The target is a DUF4440 domain-containing protein from Alphaproteobacteria.

Target sequence: MKQDLELIRGLEEELFKPSVRASPEALDRLLADGFVEFGRSGGVYEKAAVIRSLVGDSSEQRDVPAARDFVLRSLADDVVLLTYLSFRVANGREERHTLRSSIWRFIDGRWQMVFHQGTPAGPQT

Starting binder sequence: SEEEEASKVVGIYIVIMKSPEGNIPYFILVRKDGTFVVIDAKGNEREFKSLDEALEYLNKIREENGLEIIEIYELNLKLLDKQ

Computed backbone of the complex, before any changes:
Amino acid sequence: MKQDLELIRGLEEELFKPSVRASPEALDRLLADGFVEFGRSGGVYEKAAVIRSLVGDSSEQRDVPAARDFVLRSLADDVVLLTYLSFRVANGREERHTLRSSIWRFIDGRWQMVFHQGTPAGPQT
Amino acid sequence: SEEEEASKVVGIYIVIMKSPEGNIPYFILVRKDGTFVVIDAKGNEREFKSLDEALEYLNKIREENGLEIIEIYELNLKLLDKQ
Repeated sequence: MKQDLELIRGLEEELFKPSVRASPEALDRLLADGFVEFGRSGGVYEKAAVIRSLVGDSSEQRDVPAARDFVLRSLADDVVLLTYLSFRVANGREERHTLRSSIWRFIDGRWQMVFHQGTPAGPQT
Repeated sequence: SEEEEASKVVGIYIVIMKSPEGNIPYFILVRKDGTFVVIDAKGNEREFKSLDEALEYLNKIREENGLEIIEIYELNLKLLDKQ
């Protein structure tokens, strides 16, 4: 399998799309069965709960997140760490900077996300 | 090769430290050969012979920077292979 920044970044950016975030089938393909997400207050959320939350909030998520500074690091032949800065653009300025970390693993012939965490970075609000 | 097989990652620990600026993730890779690799948020690596040594290294970082560990999570890669 190939560990290519543009490939993994593209998979990560699929999760930004409102159409994907509203689709349990699309989310099921991108998230591994053992997927976990760490919340801001220390909670750990598993795949089913994350999908329910995303689908339930799809009409509330009007802004497509933007991102830059993607870095891919190989952890193993079949495991990569992707880090990046996410934000929204308002009035020509980047707001709500969040440092993101995702781990993707090559499972059953495709890359699937096994871990995600976001940490607010820099000026909040 | 034997080196590639021995260096395969069989487990990952995720250690979250809280700082005034936000949470900072650290990763401990468990390799098949029994070594442990700590990766910080900037991508720096350091290898250890035991989990205890890797955790002590992270505790040093915590102390030196006035941080608090708020989560240690083990990502079990073998469970993720079930499909």

All structures here are predicted, and each effect comes from comparing computed interfaces, not from measurement.

## Position 75

What does p.Leu75Ala do in a loop of the binder?

The variant ranks worse, so the starting design remains the incumbent. Leucine only grazes the target's Ile103 and Val114, yet with alanine the binder cannot be placed reliably. The larger side chain may help hold its own loop in shape.

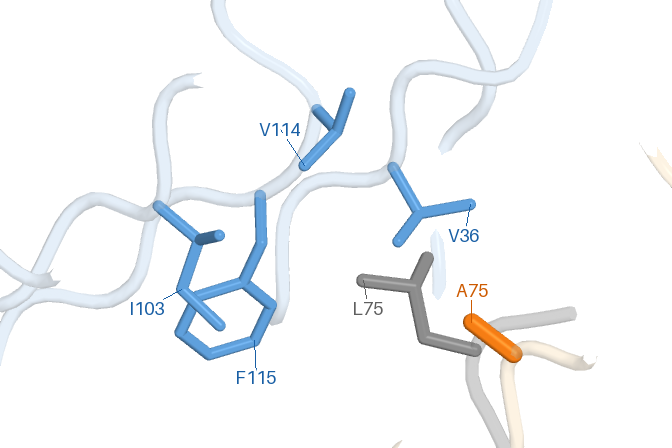
p.Leu75Ala overlaid on the earlier pose near target Ile103 and Val114, with the old side chain gray, the new one orange and target residues blue. Only one of the repeated predictions is pictured each time, with dashes for its possible hydrogen bonds; the text goes by what most predictions agree on, which may be fewer bonds.

## Position 43

How does p.Gly43Gln fare in the binder's fourth strand?

The modelled interaction gets stronger, and this variant becomes the incumbent. Glycine offers only a backbone hydrogen bond to target Arg73. Glutamine instead lies against target Val71, Leu81 and Thr83, hydrogen bonding to Thr83 and the Val71 backbone. Its length and amide tip apparently suit this partly polar patch, although binder Asp81 loses its salt bridge to target Arg105.

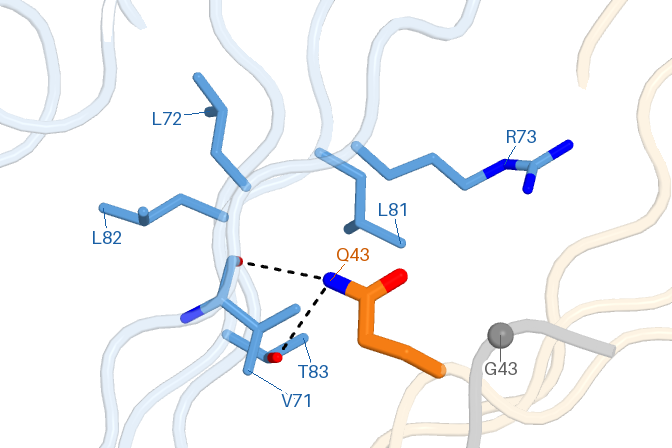
p.Gly43Gln with target Val71, Arg73, Leu81 and Thr83.

## Position 18

What follows from p.Lys18Arg in the first strand?

The ranking hardly moves, and the incumbent stays. Lysine has no consistent partner here, while arginine hydrogen bonds to the backbone of target Ser41. That bond may add little because water serves the same groups well.

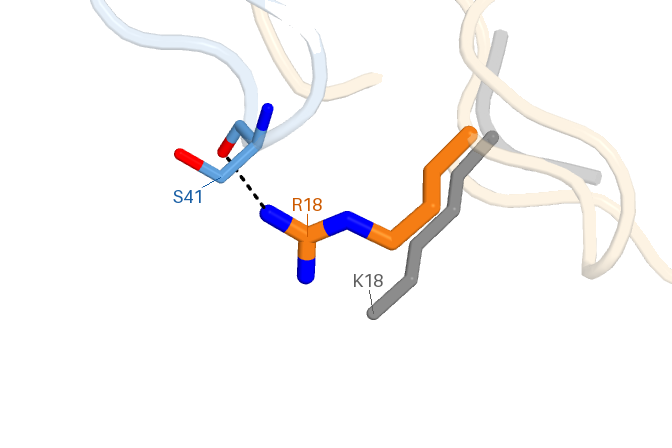
p.Lys18Arg with target Ser41.

## Positions 24 and 45

What happens when p.Ile24Leu, in the second strand, joins p.Glu45Tyr, in the fourth?

This variant is expected to be a much weaker binder and is dropped. Binder Ile24 only brushes target Thr119, whereas binder Glu45 forms a salt bridge with target Arg73. The variant has no dependable pose. Losing the charge pair is a plausible cause, but the substitutions are not tested separately.

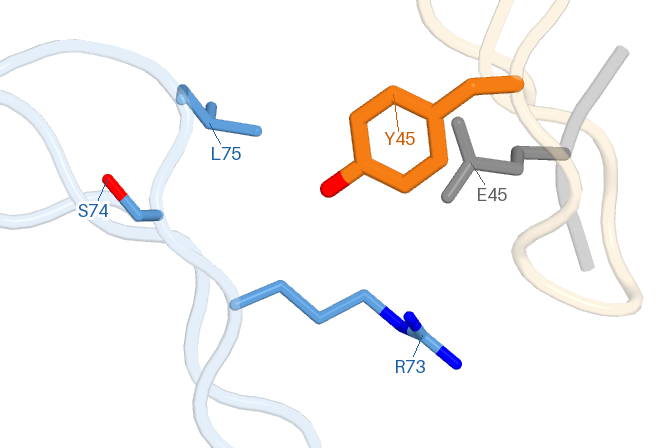
p.Glu45Tyr with target Arg73, Ser74 and Leu75.

## Positions 27 and 83

How do p.Phe27Arg, in the second strand, and p.Gln83Asp, at the C-terminus, fare?

They rank far worse and are discarded. Binder Phe27 rests on target Leu81, Ser101, Ile103 and Phe115, while binder Gln83 merely skims target Ile107 and Asp108. The variant's placement is uncertain. Putting a charge on that largely hydrophobic patch is the likelier problem, though either substitution could contribute.

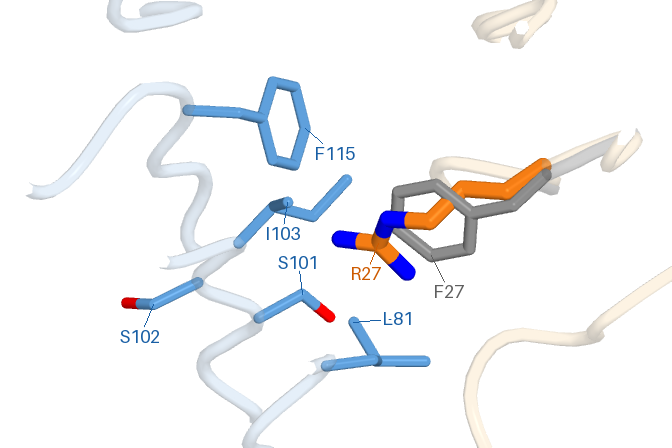
p.Phe27Arg overlaid on the earlier pose, with target Leu81, Ser101, Ile103 and Phe115.

## Positions 14, 29, 45 and 73

What comes of combining p.Ile14Glu, p.Leu29Met, p.Glu45Tyr and p.Tyr73Gly across four strands?

The modelled interaction gets much weaker, so none is kept. In the incumbent, Ile14 meets target Phe115, Leu29 meets target Leu75, Glu45 pairs with target Arg73, and Tyr73 covers target Val36 and Phe38. No trustworthy pose emerges for the variant. It adds charge at a hydrophobic contact and removes both a salt bridge and a ring, so no single cause can be assigned.

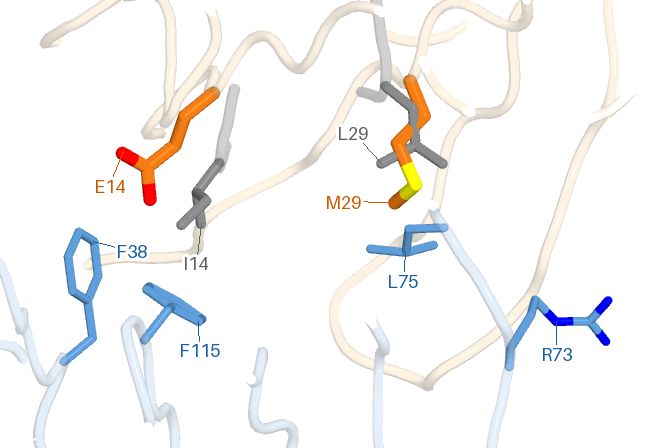
p.Leu29Met and p.Ile14Glu with target Phe38, Arg73, Leu75 and Phe115.

## Position 25

What is the effect of p.Pro25Ala in the second strand?

Predicted binding is essentially unchanged, and proline stays. Both residues sit against target Gln117, so the proline ring seems dispensable. Binder Tyr73 loses contact with target Phe38 without an evident net cost.

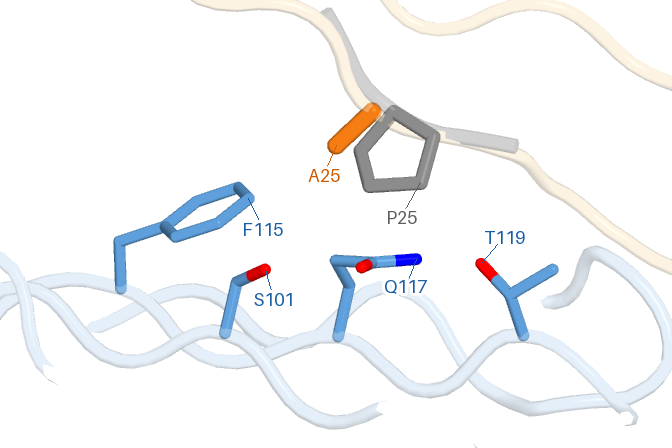
p.Pro25Ala with target Ser101, Phe115, Gln117 and Thr119.

## Position 41

What does p.Ala41Ile do in the loop before the fourth strand?

The variant is predicted to bind more tightly and takes over as incumbent. Alanine scarcely reaches target Thr83 and Ser101, while isoleucine settles against target Leu99, probably burying more hydrophobic surface. Binder Leu75 also gains contact with target Ile103, and binder Asn23 loses a backbone hydrogen bond to target Gln117.

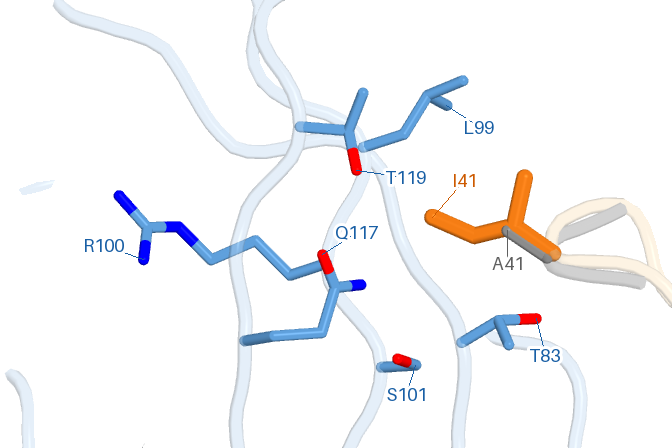
p.Ala41Ile with target Thr83, Leu99, Ser101 and Thr119.

## Positions 25 and 79

How does p.Pro25Ala fare alongside the loop substitution p.Leu79Asn?

The pair ranks better, and both are carried forward. Alanine keeps proline's contact with target Gln117, and neither residue at binder position 79 engages the target consistently. Elsewhere, binder Ile14 reaches target Ile103 and binder Ile41 reaches target Thr119, while binder Tyr73 leaves target Phe38. The benefit may be indirect. p.Pro25Ala alone was neutral, but before Ile41 arrived, so the credit remains unclear.

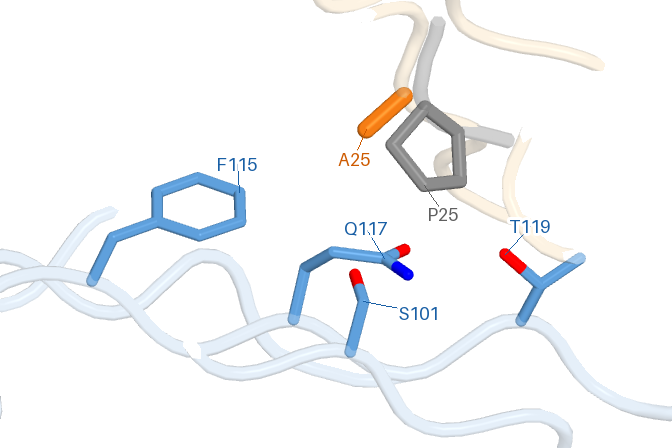
p.Pro25Ala with target Ser101, Phe115, Gln117 and Thr119.

## Positions 39 and 71

What about p.Ile39Trp in the third strand with p.Glu71Val in the fifth?

Much weaker binding is predicted, and the incumbent stands. Isoleucine lies along target Arg73, whereas tryptophan contacts target Leu81 and Thr83. Valine, like glutamate, touches target Phe38. Some contacts appear elsewhere, but binder Ile12 loses target Leu75 and Val79, and binder Ile14 loses target Ile103. The bulky ring may crowd the patch used by binder Gln43, though its effect is not isolated.

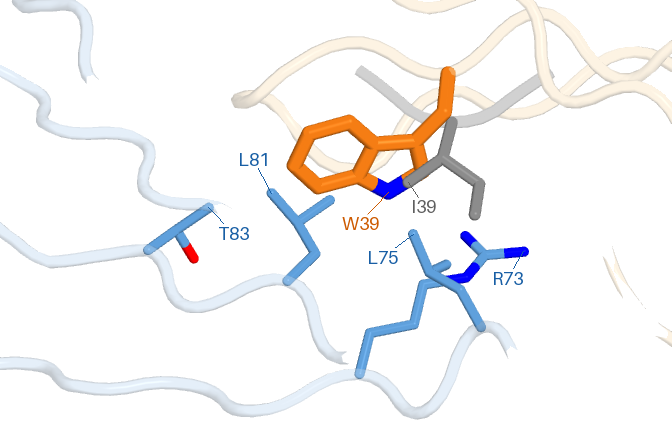
p.Ile39Trp with target Arg73, Leu75, Leu81 and Thr83.

## Positions 7, 9, 16 and 77

What do p.Ser7Lys, p.Val9Ala, p.Ile16His and p.Leu77Ile do together?

The result is expected to be a stronger binder, and it becomes the incumbent. Binder position 7, in the helix, stays uninvolved. In the following loop, Ala9 keeps valine's contact with target Leu75 and adds a hydrogen bond between their backbones, perhaps because a smaller residue can approach more closely.

In the binder's first strand, His16 contacts target Phe38 and Gly42, where isoleucine met Phe38 and Phe115. In the binder's last loop, Ile77 rests on target Val79, which leucine only brushed. Any of the four substitutions could contribute to the gain.

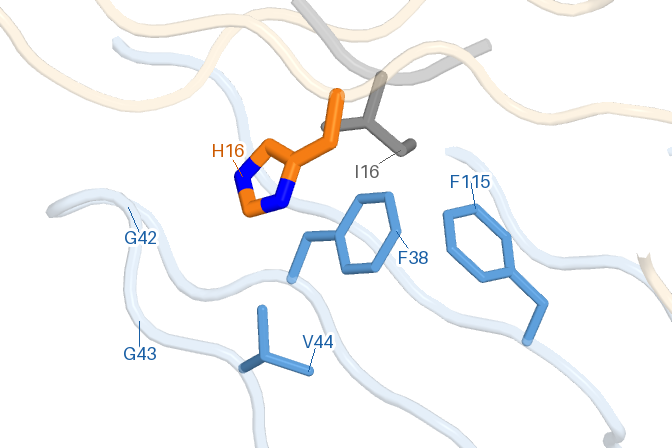
p.Ile16His with target Phe38, Gly42 and Phe115.

## Position 21

What does p.Glu21Gln do in the loop between the first two strands?

The modelled interaction holds level, and glutamate is retained. Both side chains make only glancing contact with target Arg40 and Pro120, so charge seems to matter little here.

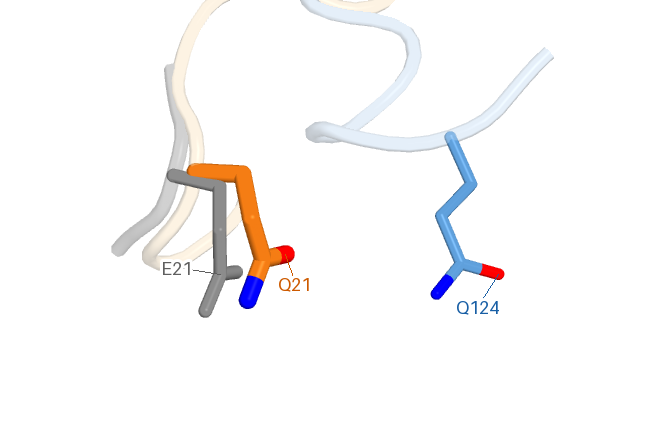
p.Glu21Gln with target Gln124.

## Position 25

How does p.Ala25Leu fare in the second strand?

It ranks far worse and is not adopted. Leucine extends beyond alanine's partner, target Gln117, to target Phe38 and Phe115. Meanwhile, binder Asn23 loses its contact with target Phe38 and its hydrogen bonds to target Arg40 and Gln117. Since proline and alanine both fit, leucine may be too large and push the neighboring strand segment out of place.

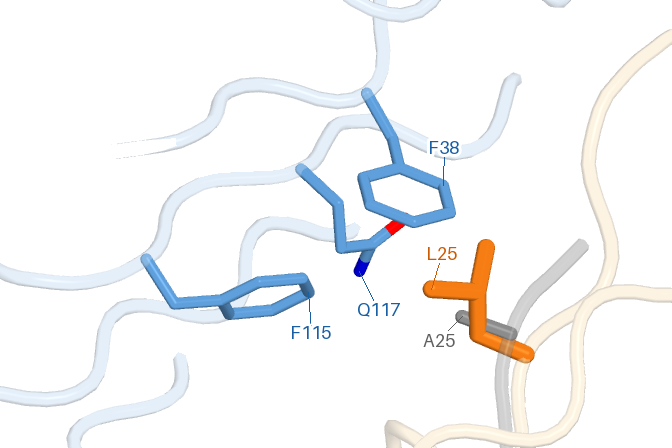
p.Ala25Leu with target Phe38, Phe115 and Gln117.

## Positions 27 and 29

What follows from p.Phe27Ile with p.Leu29Val, both in the second strand?

Predicted binding is about the same, so the incumbent remains. Isoleucine keeps target Leu81 but gives up phenylalanine's contacts with Ser101, Ile103 and Phe115. Valine only just reaches target Leu75, which leucine covers. The thinner contacts do not explain the even result, but staying hydrophobic may matter more here than size.

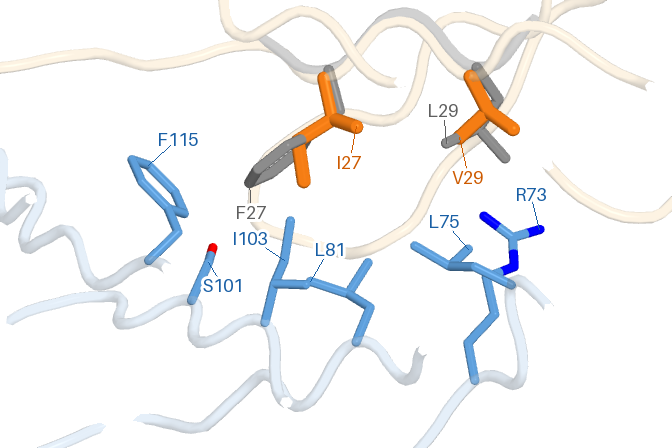
p.Phe27Ile and p.Leu29Val with target Leu75, Leu81, Ile103 and Phe115.

## Position 23

What does p.Asn23Ser do at the start of the second strand?

The variant ranks about level and is set aside. Asparagine lies against target Phe38, Gly39 and Arg40, with hydrogen bonds to target Arg40, Gln117, Gly118 and Thr119. Serine keeps the backbone bond to Thr119 and bonds to the backbone of target Gly39. New contacts from binder Ile12, Lys18 and Ile24 may compensate, so asparagine's network appears replaceable.

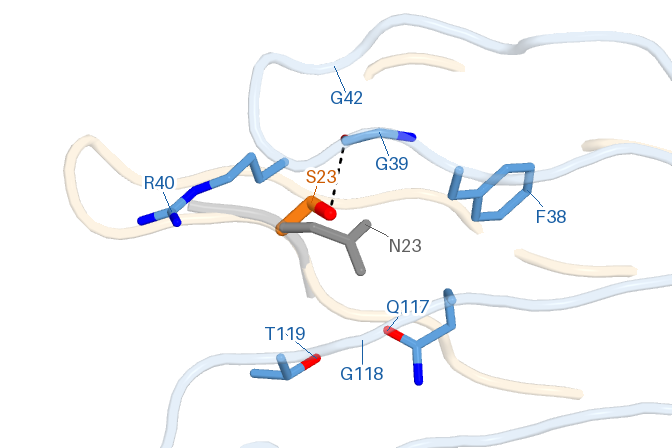
p.Asn23Ser with target Gly39, Arg40, Gln117 and Thr119.

## Position 45

What is the effect of p.Glu45Pro in the fourth strand?

The variant is predicted to bind far more weakly, leaving the incumbent in place. Glutamate's salt bridge with target Arg73 dwindles to a faint contact, and binder Asn23 loses several interactions. Proline lacks both the charge and a backbone NH, so lost attraction and a distorted strand are both possible causes.

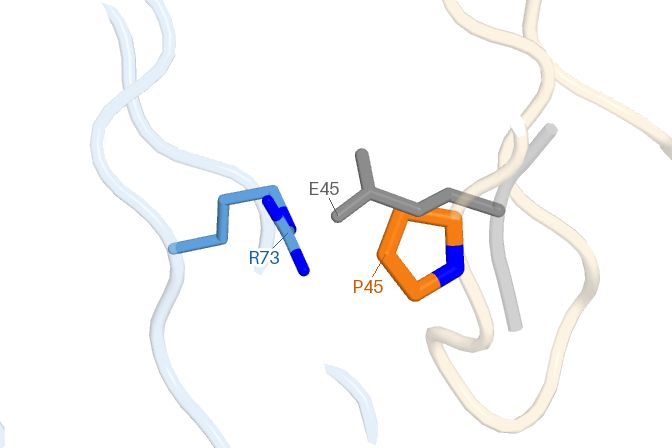
p.Glu45Pro with target Arg73.

## The resulting design

Which design ranks best overall?

It is the incumbent carrying p.Ser7Lys, p.Val9Ala, p.Ile16His, p.Pro25Ala, p.Ala41Ile, p.Gly43Gln, p.Leu77Ile and p.Leu79Asn. It ranks far better than the start, with a confidently predicted interface.

Final binder sequence: SEEEEAKKAVGIYIVHMKSPEGNIAYFILVRKDGTFVVIDIKQNEREFKSLDEALEYLNKIREENGLEIIEIYELNIKNLDKQ

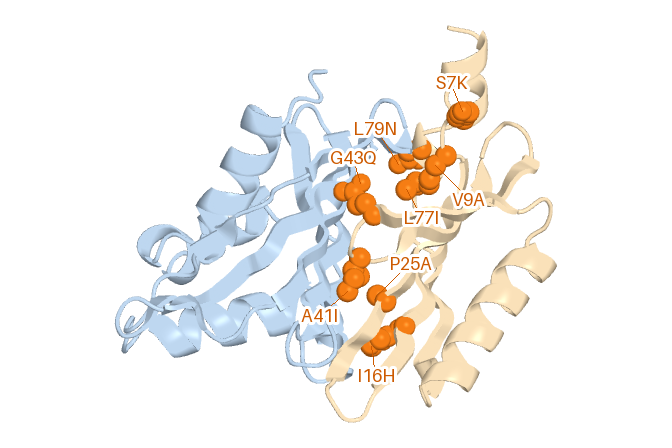
The final complex, with the target pale blue, the binder pale orange and side chains that differ from the start as orange spheres.

What does this target want from a binder?

The predictions favor hydrophobic cover for the target's exposed strands, edged with polar partners. The clearest gains come from binder Gln43, which hydrogen bonds to target Val71 and Thr83, and binder Ile41, which covers target Leu99. They also favor keeping an acid at binder position 45 opposite target Arg73, a hydrophobic residue at binder position 27 over target Leu81, a compact residue at binder position 25, and leucine at binder position 75. Binder Ile14, His16 and Tyr73 surround target Phe38 and binder Ala9 pairs with target Leu75, though their separate contributions are unknown.

The predictions argue against leucine at binder position 25, proline at 45 and alanine at 75. On evidence from combined substitutions only, they also discourage charge at binder positions 14 and 27, tryptophan at 39 and tyrosine at 45.